# Side-chain swaps in a minibinder against a fungal PH domain-containing protein

A cysteine sits between a glycine and a proline in a surface loop of the target, a PH domain-containing protein from Dikarya. Around it lie arginines on strands, polar side chains on other loops and hydrophobic ones on helices. An 87-residue minibinder faces this site with its second and third helices. Every structure and binding outcome described here comes from computational prediction, not from measurement.

Target sequence: MSSIWTALIRTHHITSRKKVGKLRSAASNHDIYALLRSGGCPGIMYCEGSESGVKDWVADVQRLRYKDFQLVKKAAEKQSDDDDDDGNGGGHGHGRRKSEINNRDEGGRLEEVGSVKEFGACMAERGVTRWWRNGMGYVHDD

Starting binder sequence: SKRDKKIIKVINKLLPILEVLLKEKARNQQMVKEDGGNAKKYKKKIAILHEQSVTVQNAVYELVKLLEPKNKAKEFGKLMKVLIELQ

Computed backbone of the complex, before any changes:
Amino acid sequence: MSSIWTALIRTHHITSRKKVGKLRSAASNHDIYALLRSGGCPGIMYCEGSESGVKDWVADVQRLRYKDFQLVKKAAEKQSDDDDDDGNGGGHGHGRRKSEINNRDEGGRLEEVGSVKEFGACMAERGVTRWWRNGMGYVHDD
Amino acid sequence: SKRDKKIIKVINKLLPILEVLLKEKARNQQMVKEDGGNAKKYKKKIAILHEQSVTVQNAVYELVKLLEPKNKAKEFGKLMKVLIELQ
Repeated sequence: MSSIWTALIRTHHITSRKKVGKLRSAASNHDIYALLRSGGCPGIMYCEGSESGVKDWVADVQRLRYKDFQLVKKAAEKQSDDDDDDGNGGGHGHGRRKSEINNRDEGGRLEEVGSVKEFGACMAERGVTRWWRNGMGYVHDD
Repeated sequence: SKRDKKIIKVINKLLPILEVLLKEKARNQQMVKEDGGNAKKYKKKIAILHEQSVTVQNAVYELVKLLEPKNKAKEFGKLMKVLIELQ
């Protein structure tokens, strides 16, 4: 029985097409889904897959020596927004439609987005908004 | 520190500018949808605003890196809030 693992990386920015090509091949080889925010500072990378796939992909990123590399969320079991409701969930069969997207098999590929907002929308589709915002140091109003 | 206070003062001036650029970009993106017959005009403006916003966000990022750790985390969070909400 395998669990879903995730990691979150921040860099200075992501601009090298050669390095992104290597990361695309690595995502395929490790059968993980990767999402990159390119074209500005900071560069952001998300990955999702098996424990070994995520760990190996993170190692591949480290070997490419991106400037200001930080593993802001280490490889660990996916912390879904639903999991944070364990004390207050209620357990209804009401159904949250975003979970249809969370369970898609999208391993073995890499996507790029050009904005942090688009990156955040993808994180919401995968059910990790709280985890992702925490990793990025998001300052909530108030 | 006095150095950090001066840097934060500049960040506080740049963040509203970044917000304006991102809001103007979003308005032009909406105009592509609403006035598609002029889409080429709006897309040209979007490209310029995008480049300007990237320049400003990169400048803020570099200023944040100069801060002592406590202030760095706080000011980085302010930048991320703008980018998450508006970019």

In the starting model, binder helix 2 lies against the target's His12, Arg37, Cys41 and Asp68. Helix 3 covers a more hydrophobic stretch, including target Pro42, Val116, Trp132, Met136 and Tyr138. Each mutant is made from the running best, initially the starting design, and compared with it.

## Mutant 1: F76N and M80F

Together, F76N and M80F are predicted to weaken binding greatly. On binder helix 3, Phe76 rests against target Arg10, Pro42 and Met136, while Met80 meets target Pro42, Val116 and Met136. The mutant cannot be placed reliably on the target. Asparagine may offer too little hydrophobic surface, or the new ring may crowd the interface, but the swaps cannot be judged separately.

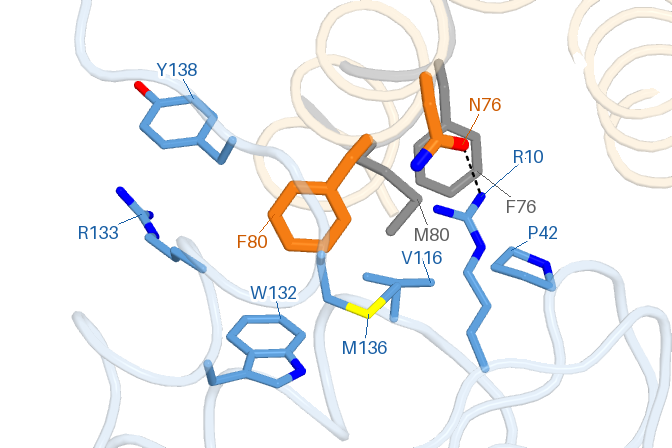
F76N and M80F near target Arg10, Pro42, Val116 and Met136, with old side chains in gray, new ones in orange and target residues in blue. These views use one predicted model apiece and draw its polar contacts as dashes; a bond that most other predictions lack is treated as absent in the text.

## Mutant 2: Y61Q

The Y61Q mutant is predicted to bind much more weakly. Tyr61, on binder helix 2, lies against target His12 and Cys41, and with glutamine there the model settles on no dependable arrangement. Glutamine can still form hydrogen bonds, so the missing ingredient is probably the broad, flat ring.

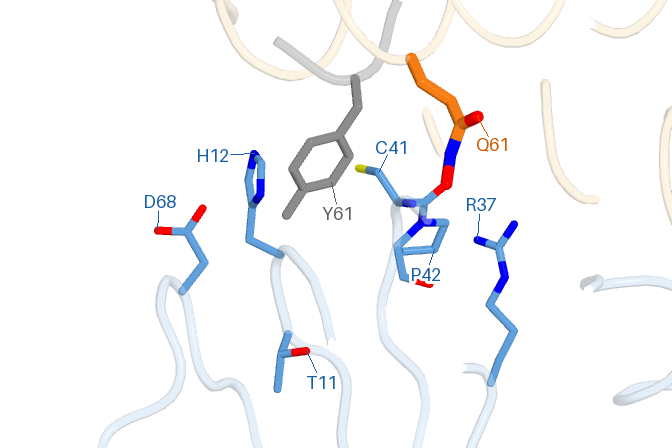
Y61Q beside target His12, Cys41, Pro42 and Asp68.

## Mutant 3: K81E

K81E is predicted to weaken binding. Lys81, on binder helix 3, touches target Tyr138 and forms a salt bridge with target Asp141. Glutamate could turn that attraction into repulsion, although the mutant's placement is too uncertain to show this.

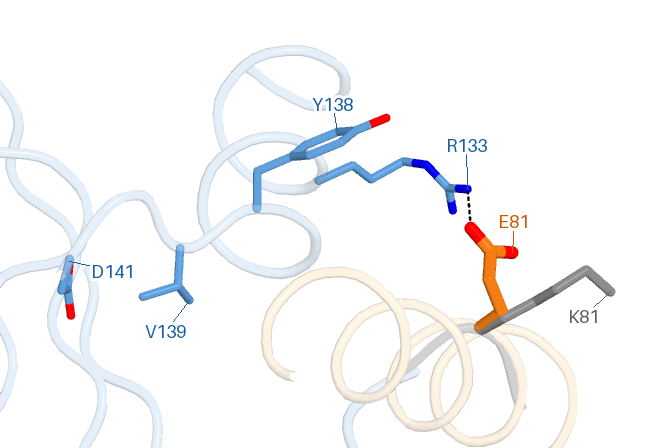
K81E with target Arg133, Tyr138 and Asp141.

## Mutant 4: E62L and F76L

With E62L and F76L, the design is predicted to bind more weakly. On binder helix 2, Glu62 hydrogen-bonds to target His12, which Leu62 only grazes. The binder's Leu76 still reaches target Arg10 but lacks phenylalanine's contacts with Pro42 and Met136.

New hydrogen bonds link binder Gln57 to the target's Cys41 backbone and binder Lys65 to target His12, but apparently do not compensate. Either swap could be responsible.

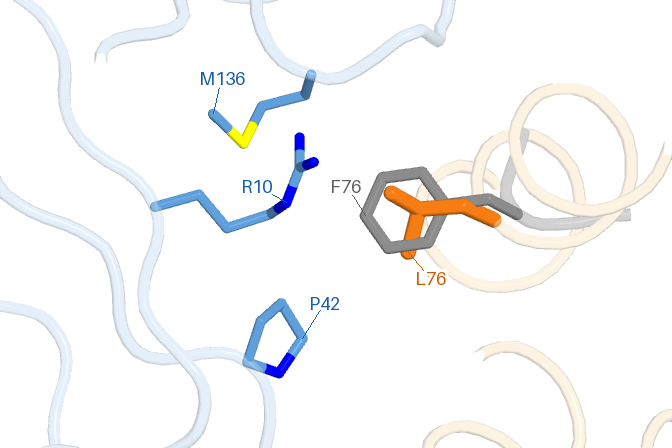
F76L next to target Arg10, Pro42 and Met136.

## Mutant 5: Q87D

Q87D is predicted to strengthen binding, and this mutant becomes the running best. Gln87, the binder's last residue, touches target Ser115 and hydrogen-bonds to target Arg37 and the Val116 backbone. Aspartate turns the Arg37 link into a salt bridge. It keeps the other interactions, settles against Val116 and adds a hydrogen bond from its own backbone to Ser115.

A short, negative side chain seems well matched to this spot between an arginine and an accessible stretch of backbone. The gain comes even though binder Met80 loses touch with target Val116.

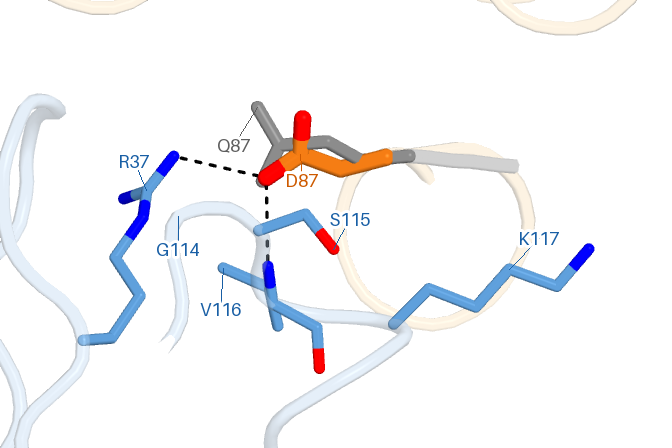
Q87D among target Arg37, Ser115, Val116 and Lys117.

## Mutant 6: N58D and L83F

Pairing N58D with L83F is predicted to weaken binding sharply. On binder helix 2, Asn58 only brushes target His13 and Cys41, whereas Asp58 hydrogen-bonds to His13. On helix 3, Phe83 keeps leucine's contact with target Val116 and also reaches Pro42.

The losses lie elsewhere. Binder Tyr61 gives up a hydrogen bond to target Asp68, and binder Phe76 and Ile84 leave target Pro42 and Val116, respectively. The larger ring may displace its neighbours, though N58D could also contribute.

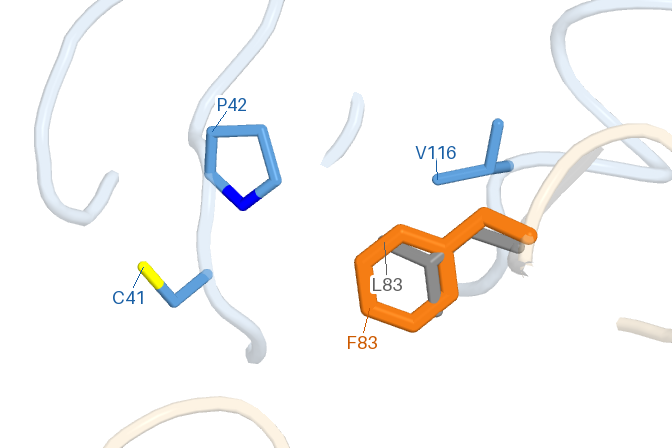
L83F facing target Cys41, Pro42 and Val116.

## Mutant 7: V10I and E62D

The mutant carrying V10I and E62D is predicted to bind more tightly, so both swaps join Q87D in the running best. Binder position 10, on helix 1, has no lasting contact with the target before or after. Binder Asp62 keeps glutamate's hydrogen bond to target His12, while binder Gln57 and Lys65 gain close contact with target Cys41 and Asp68, respectively.

The shorter acid may let helix 2 sit closer, or isoleucine may steady the binder's fold. Neither swap can be credited alone.

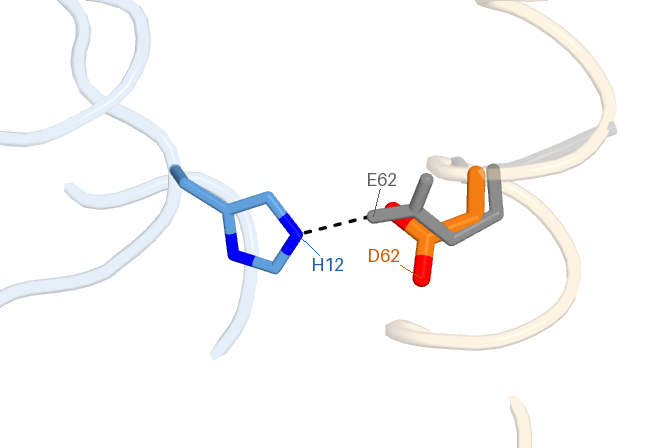
E62D alongside target His12.

## Mutant 8: F76D

F76D is predicted to weaken binding. The binder trades the ring's contacts with target Arg10, Pro42 and Met136 for a salt bridge to Arg10. Helix 2 also rearranges: binder Val54 and Gln57 lose their hold on target Gly40 and Cys41, while binder Asn58 and Lys65 pick up contacts with target Cys41 and His12. A charge pair here is apparently worth less than the nonpolar surface it replaces.

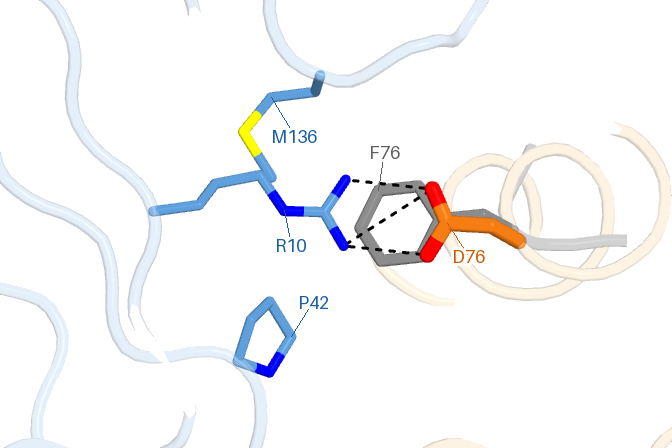
F76D near target Arg10, Pro42 and Met136.

## Mutant 9: D87K

After the charge reversal D87K, the design is predicted to bind more weakly. The binder's last residue loses its salt bridge to target Arg37 and its grip on Ser115 and Val116, and instead hydrogen-bonds through its backbone to target Lys117. Helix 2 contacts shift as in mutant 8. A long, positive side chain presumably cannot occupy aspartate's place beside the arginine.

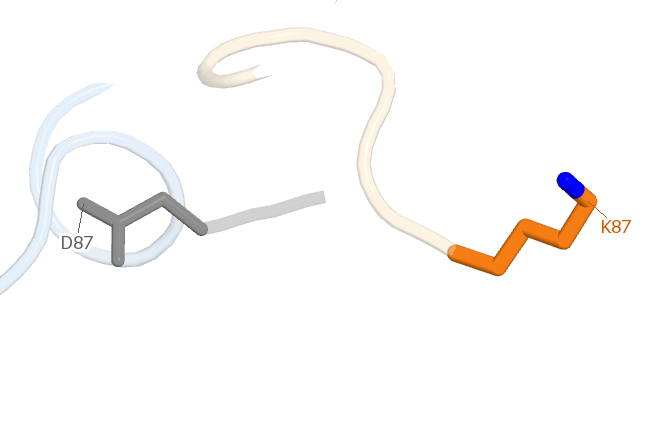
D87K, with the old binder laid onto the new pose and no target residue near enough to draw.

## Mutant 10: K81L

K81L is predicted to weaken binding severely. Binder residue 81 touches target Tyr138 as either lysine or leucine, and the running best has no salt bridge from it to target Asp141 to lose. Farther away, binder Val54 and Gln57 release target Gly40 and Cys41, while binder Met80 regains target Val116. The local contacts do not explain so large an effect.

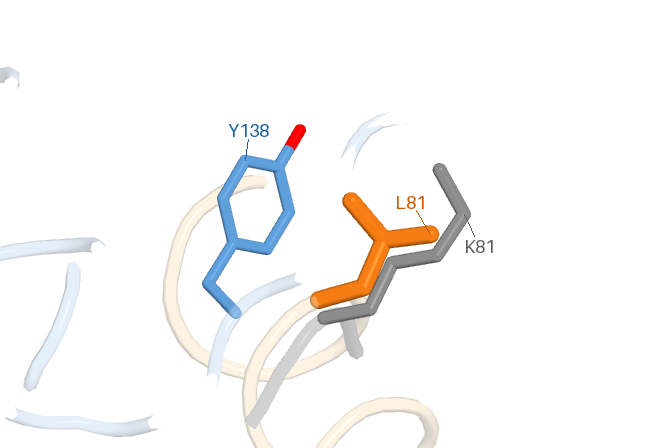
K81L beside target Tyr138.

## Mutant 11: I84Y

The I84Y mutant is predicted to bind about as tightly as the running best, and the swap is not kept. Ile84, on binder helix 3, nestles among target Val116, Trp132, Arg133 and Tyr138. Tyrosine gives up Val116, keeps the rest and adds a hydrogen bond to Arg133, while binder Met80 picks up Val116. Gains and losses appear to cancel.

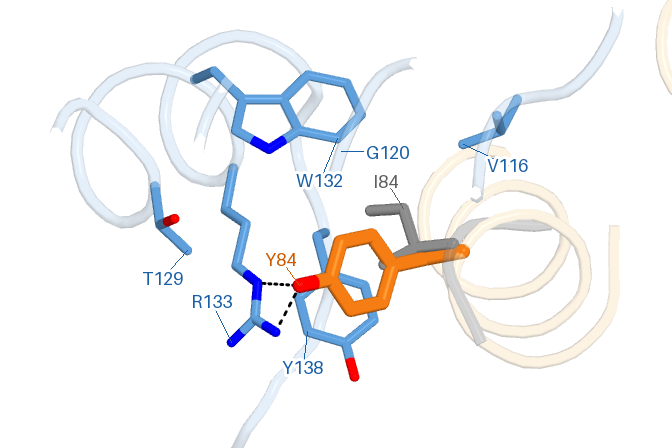
I84Y among target Val116, Trp132, Arg133 and Tyr138.

## Mutant 12: L83V

Shortening a side chain with L83V is predicted to weaken binding greatly. Binder Val83 still touches target Val116. Binder Val54 leaves target Gly40, while binder Lys81 and Glu85 gain interactions with target Asp141 and Tyr138. These changes hardly account for the outcome. Valine may fill the space less well, and its branched beta carbon suits a helix less than leucine's shape does.

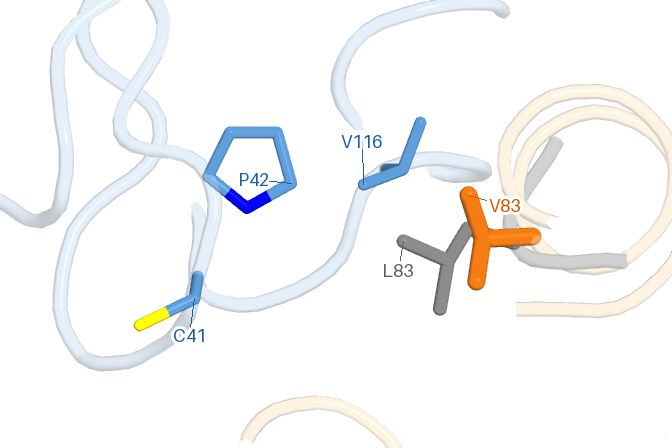
L83V opposite target Cys41, Pro42 and Val116.

## Mutant 13: L79F

With L79F, the design is predicted to bind more tightly and becomes the running best. Leu79, on binder helix 3, makes no consistent contact with the target, but phenylalanine reaches target Pro42. Aromatic rings often stack favorably against proline, which may explain the gain. The binder's Phe76 meanwhile leaves target Pro42 and Met136 and retains Arg10.

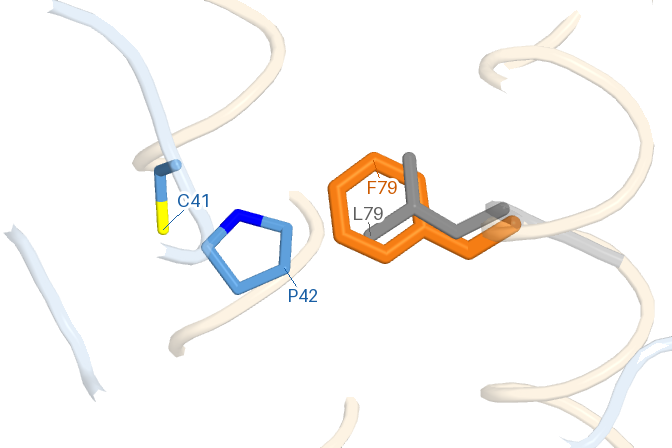
L79F next to target Cys41 and Pro42.

## Mutant 14: F76P

F76P gives a mutant that is predicted to bind far more weakly. Binder position 76 loses its remaining partner, target Arg10. Binder Val54 also leaves target Gly40, and binder Tyr61 loses its hydrogen bond to target Asp68. Proline lacks the backbone amide hydrogen that a helix uses, so it may distort helix 3 as well as removing the aromatic ring.

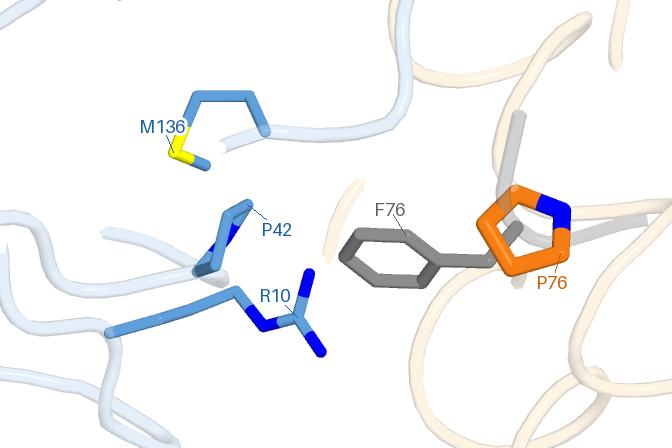
F76P with target Arg10, Pro42 and Met136.

## Mutant 15: L83Y

L83Y is predicted to weaken binding drastically. The binder's Leu83 sits against target Val116, but the tyrosine mutant yields no trustworthy complex to inspect. Taken with valine, and more tentatively with phenylalanine in mutant 6, the result suggests a space that suits leucine's size and shape closely.

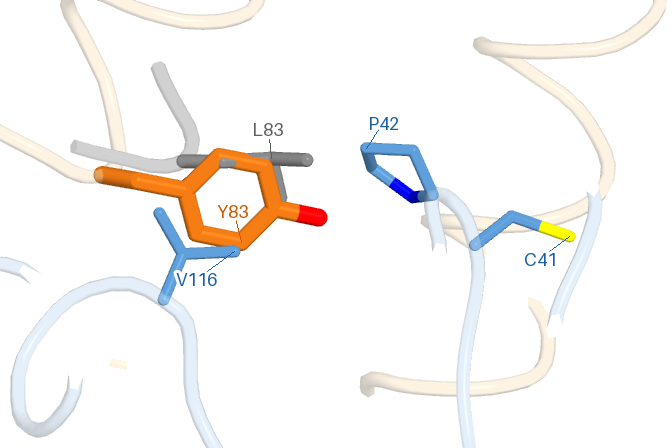
L83Y near target Cys41, Pro42 and Val116.

## Mutant 16: E85K and D87T

The combination of E85K and D87T is predicted to weaken binding. Glu85, on binder helix 3, hydrogen-bonds to target Tyr138, whereas Lys85 merely skims target Lys117. Binder Thr87 also lies against Lys117, without aspartate's links to target Arg37, Ser115 and Val116. Binder Phe76 and Met80 recover some hydrophobic contact, but the polar losses probably outweigh it. The share of each swap is unresolved.

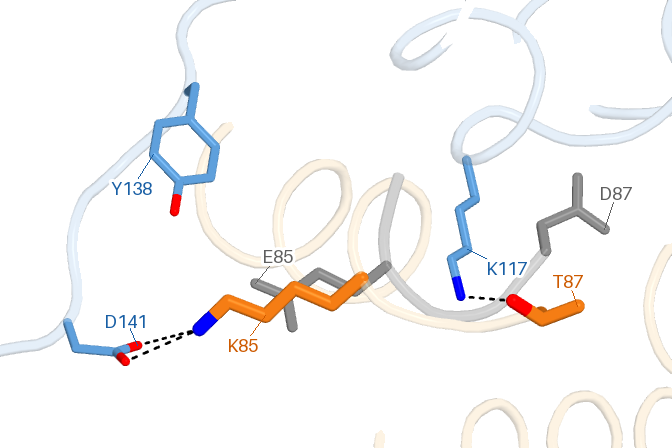
E85K and D87T with target Lys117, Tyr138 and Asp141, the old binder laid onto the new pose.

## Mutant 17: Y61R

The Y61R mutant is predicted to bind much more weakly. In the running best, binder Tyr61 touches target His12, Cys41, Pro42 and Asp68, and hydrogen-bonds to the last of these. Arginine keeps only Cys41 and brings a positive charge close to target Arg10. Binder Gln57, Phe79 and Ile84 lose contacts too. As with glutamine, a flexible polar chain seems a poor substitute for the ring, and here repulsion may add to the cost.

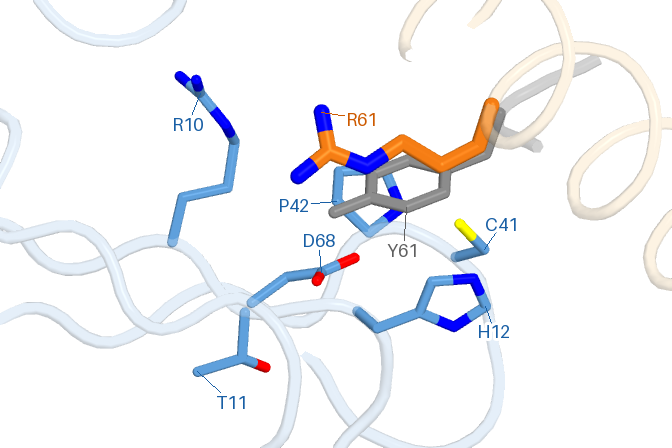
Y61R among target Arg10, His12, Cys41, Pro42 and Asp68.

## Mutant 18: D87L

D87L is predicted to weaken binding by a wide margin. Binder Leu87 leans on target Lys117, and the network with target Arg37, Ser115 and Val116 disappears. Lysine and threonine lose the same network, while glutamine makes much of it without a charge. The position therefore seems to need a well-placed hydrogen-bond acceptor, preferably a negative one.

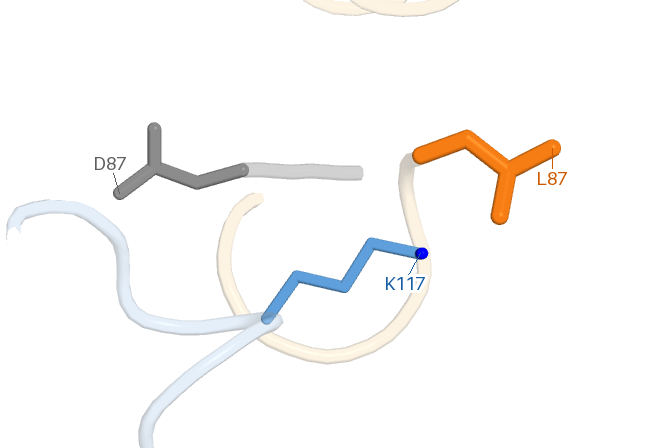
D87L beside target Lys117, with the old binder laid onto the new pose.

## The best design

Mutant 13 is the best of the series. It carries V10I, E62D, L79F and Q87D, has a confidently modelled interface, and is predicted to bind much more tightly than the starting design.

Final binder sequence: SKRDKKIIKIINKLLPILEVLLKEKARNQQMVKEDGGNAKKYKKKIAILHEQSVTVQNAVYDLVKLLEPKNKAKEFGKFMKVLIELD

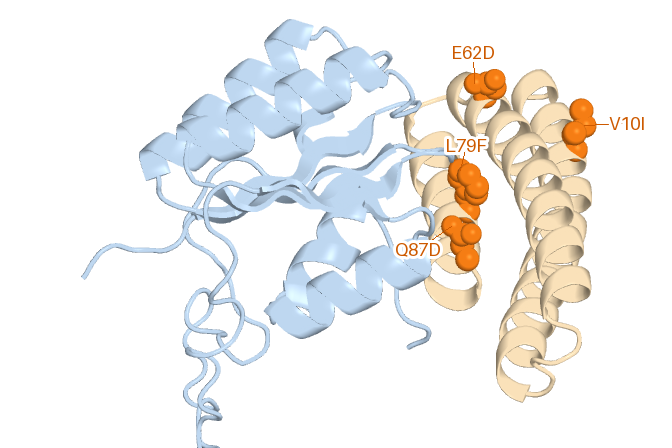
The whole final complex, with the target in pale blue, the binder in pale orange and side chains that differ from the start as orange spheres.

## What this target wants from a binder

On binder helix 2, the predictions favor tyrosine at 61, lying against the target's cysteine loop and hydrogen-bonding to its Asp68. Polar residues support it in the best model: binder Gln57, Asp62 and Lys65 pair with target Arg37, His12 and Asp68, respectively. The evidence for Asp62 is shared with binder Ile10.

On helix 3, they favor phenylalanines at 76 and 79 for target Arg10 and Pro42, leucine at 83 against target Val116, and lysine over glutamate or leucine at 81. Position 84 accepts isoleucine or tyrosine. Binder Met80 and Glu85 are retained, though neither is tested alone. At the binder's end, aspartate at 87 is preferred, engaging both target Arg37 and the Val116 backbone.

The predictions argue against removing the rings at binder positions 61 and 76, putting proline at 76, shrinking or enlarging Leu83, and placing a positive or hydrophobic side chain at 87. They also give little reason to pursue a new salt bridge or hydrogen bond at the expense of the surrounding packing.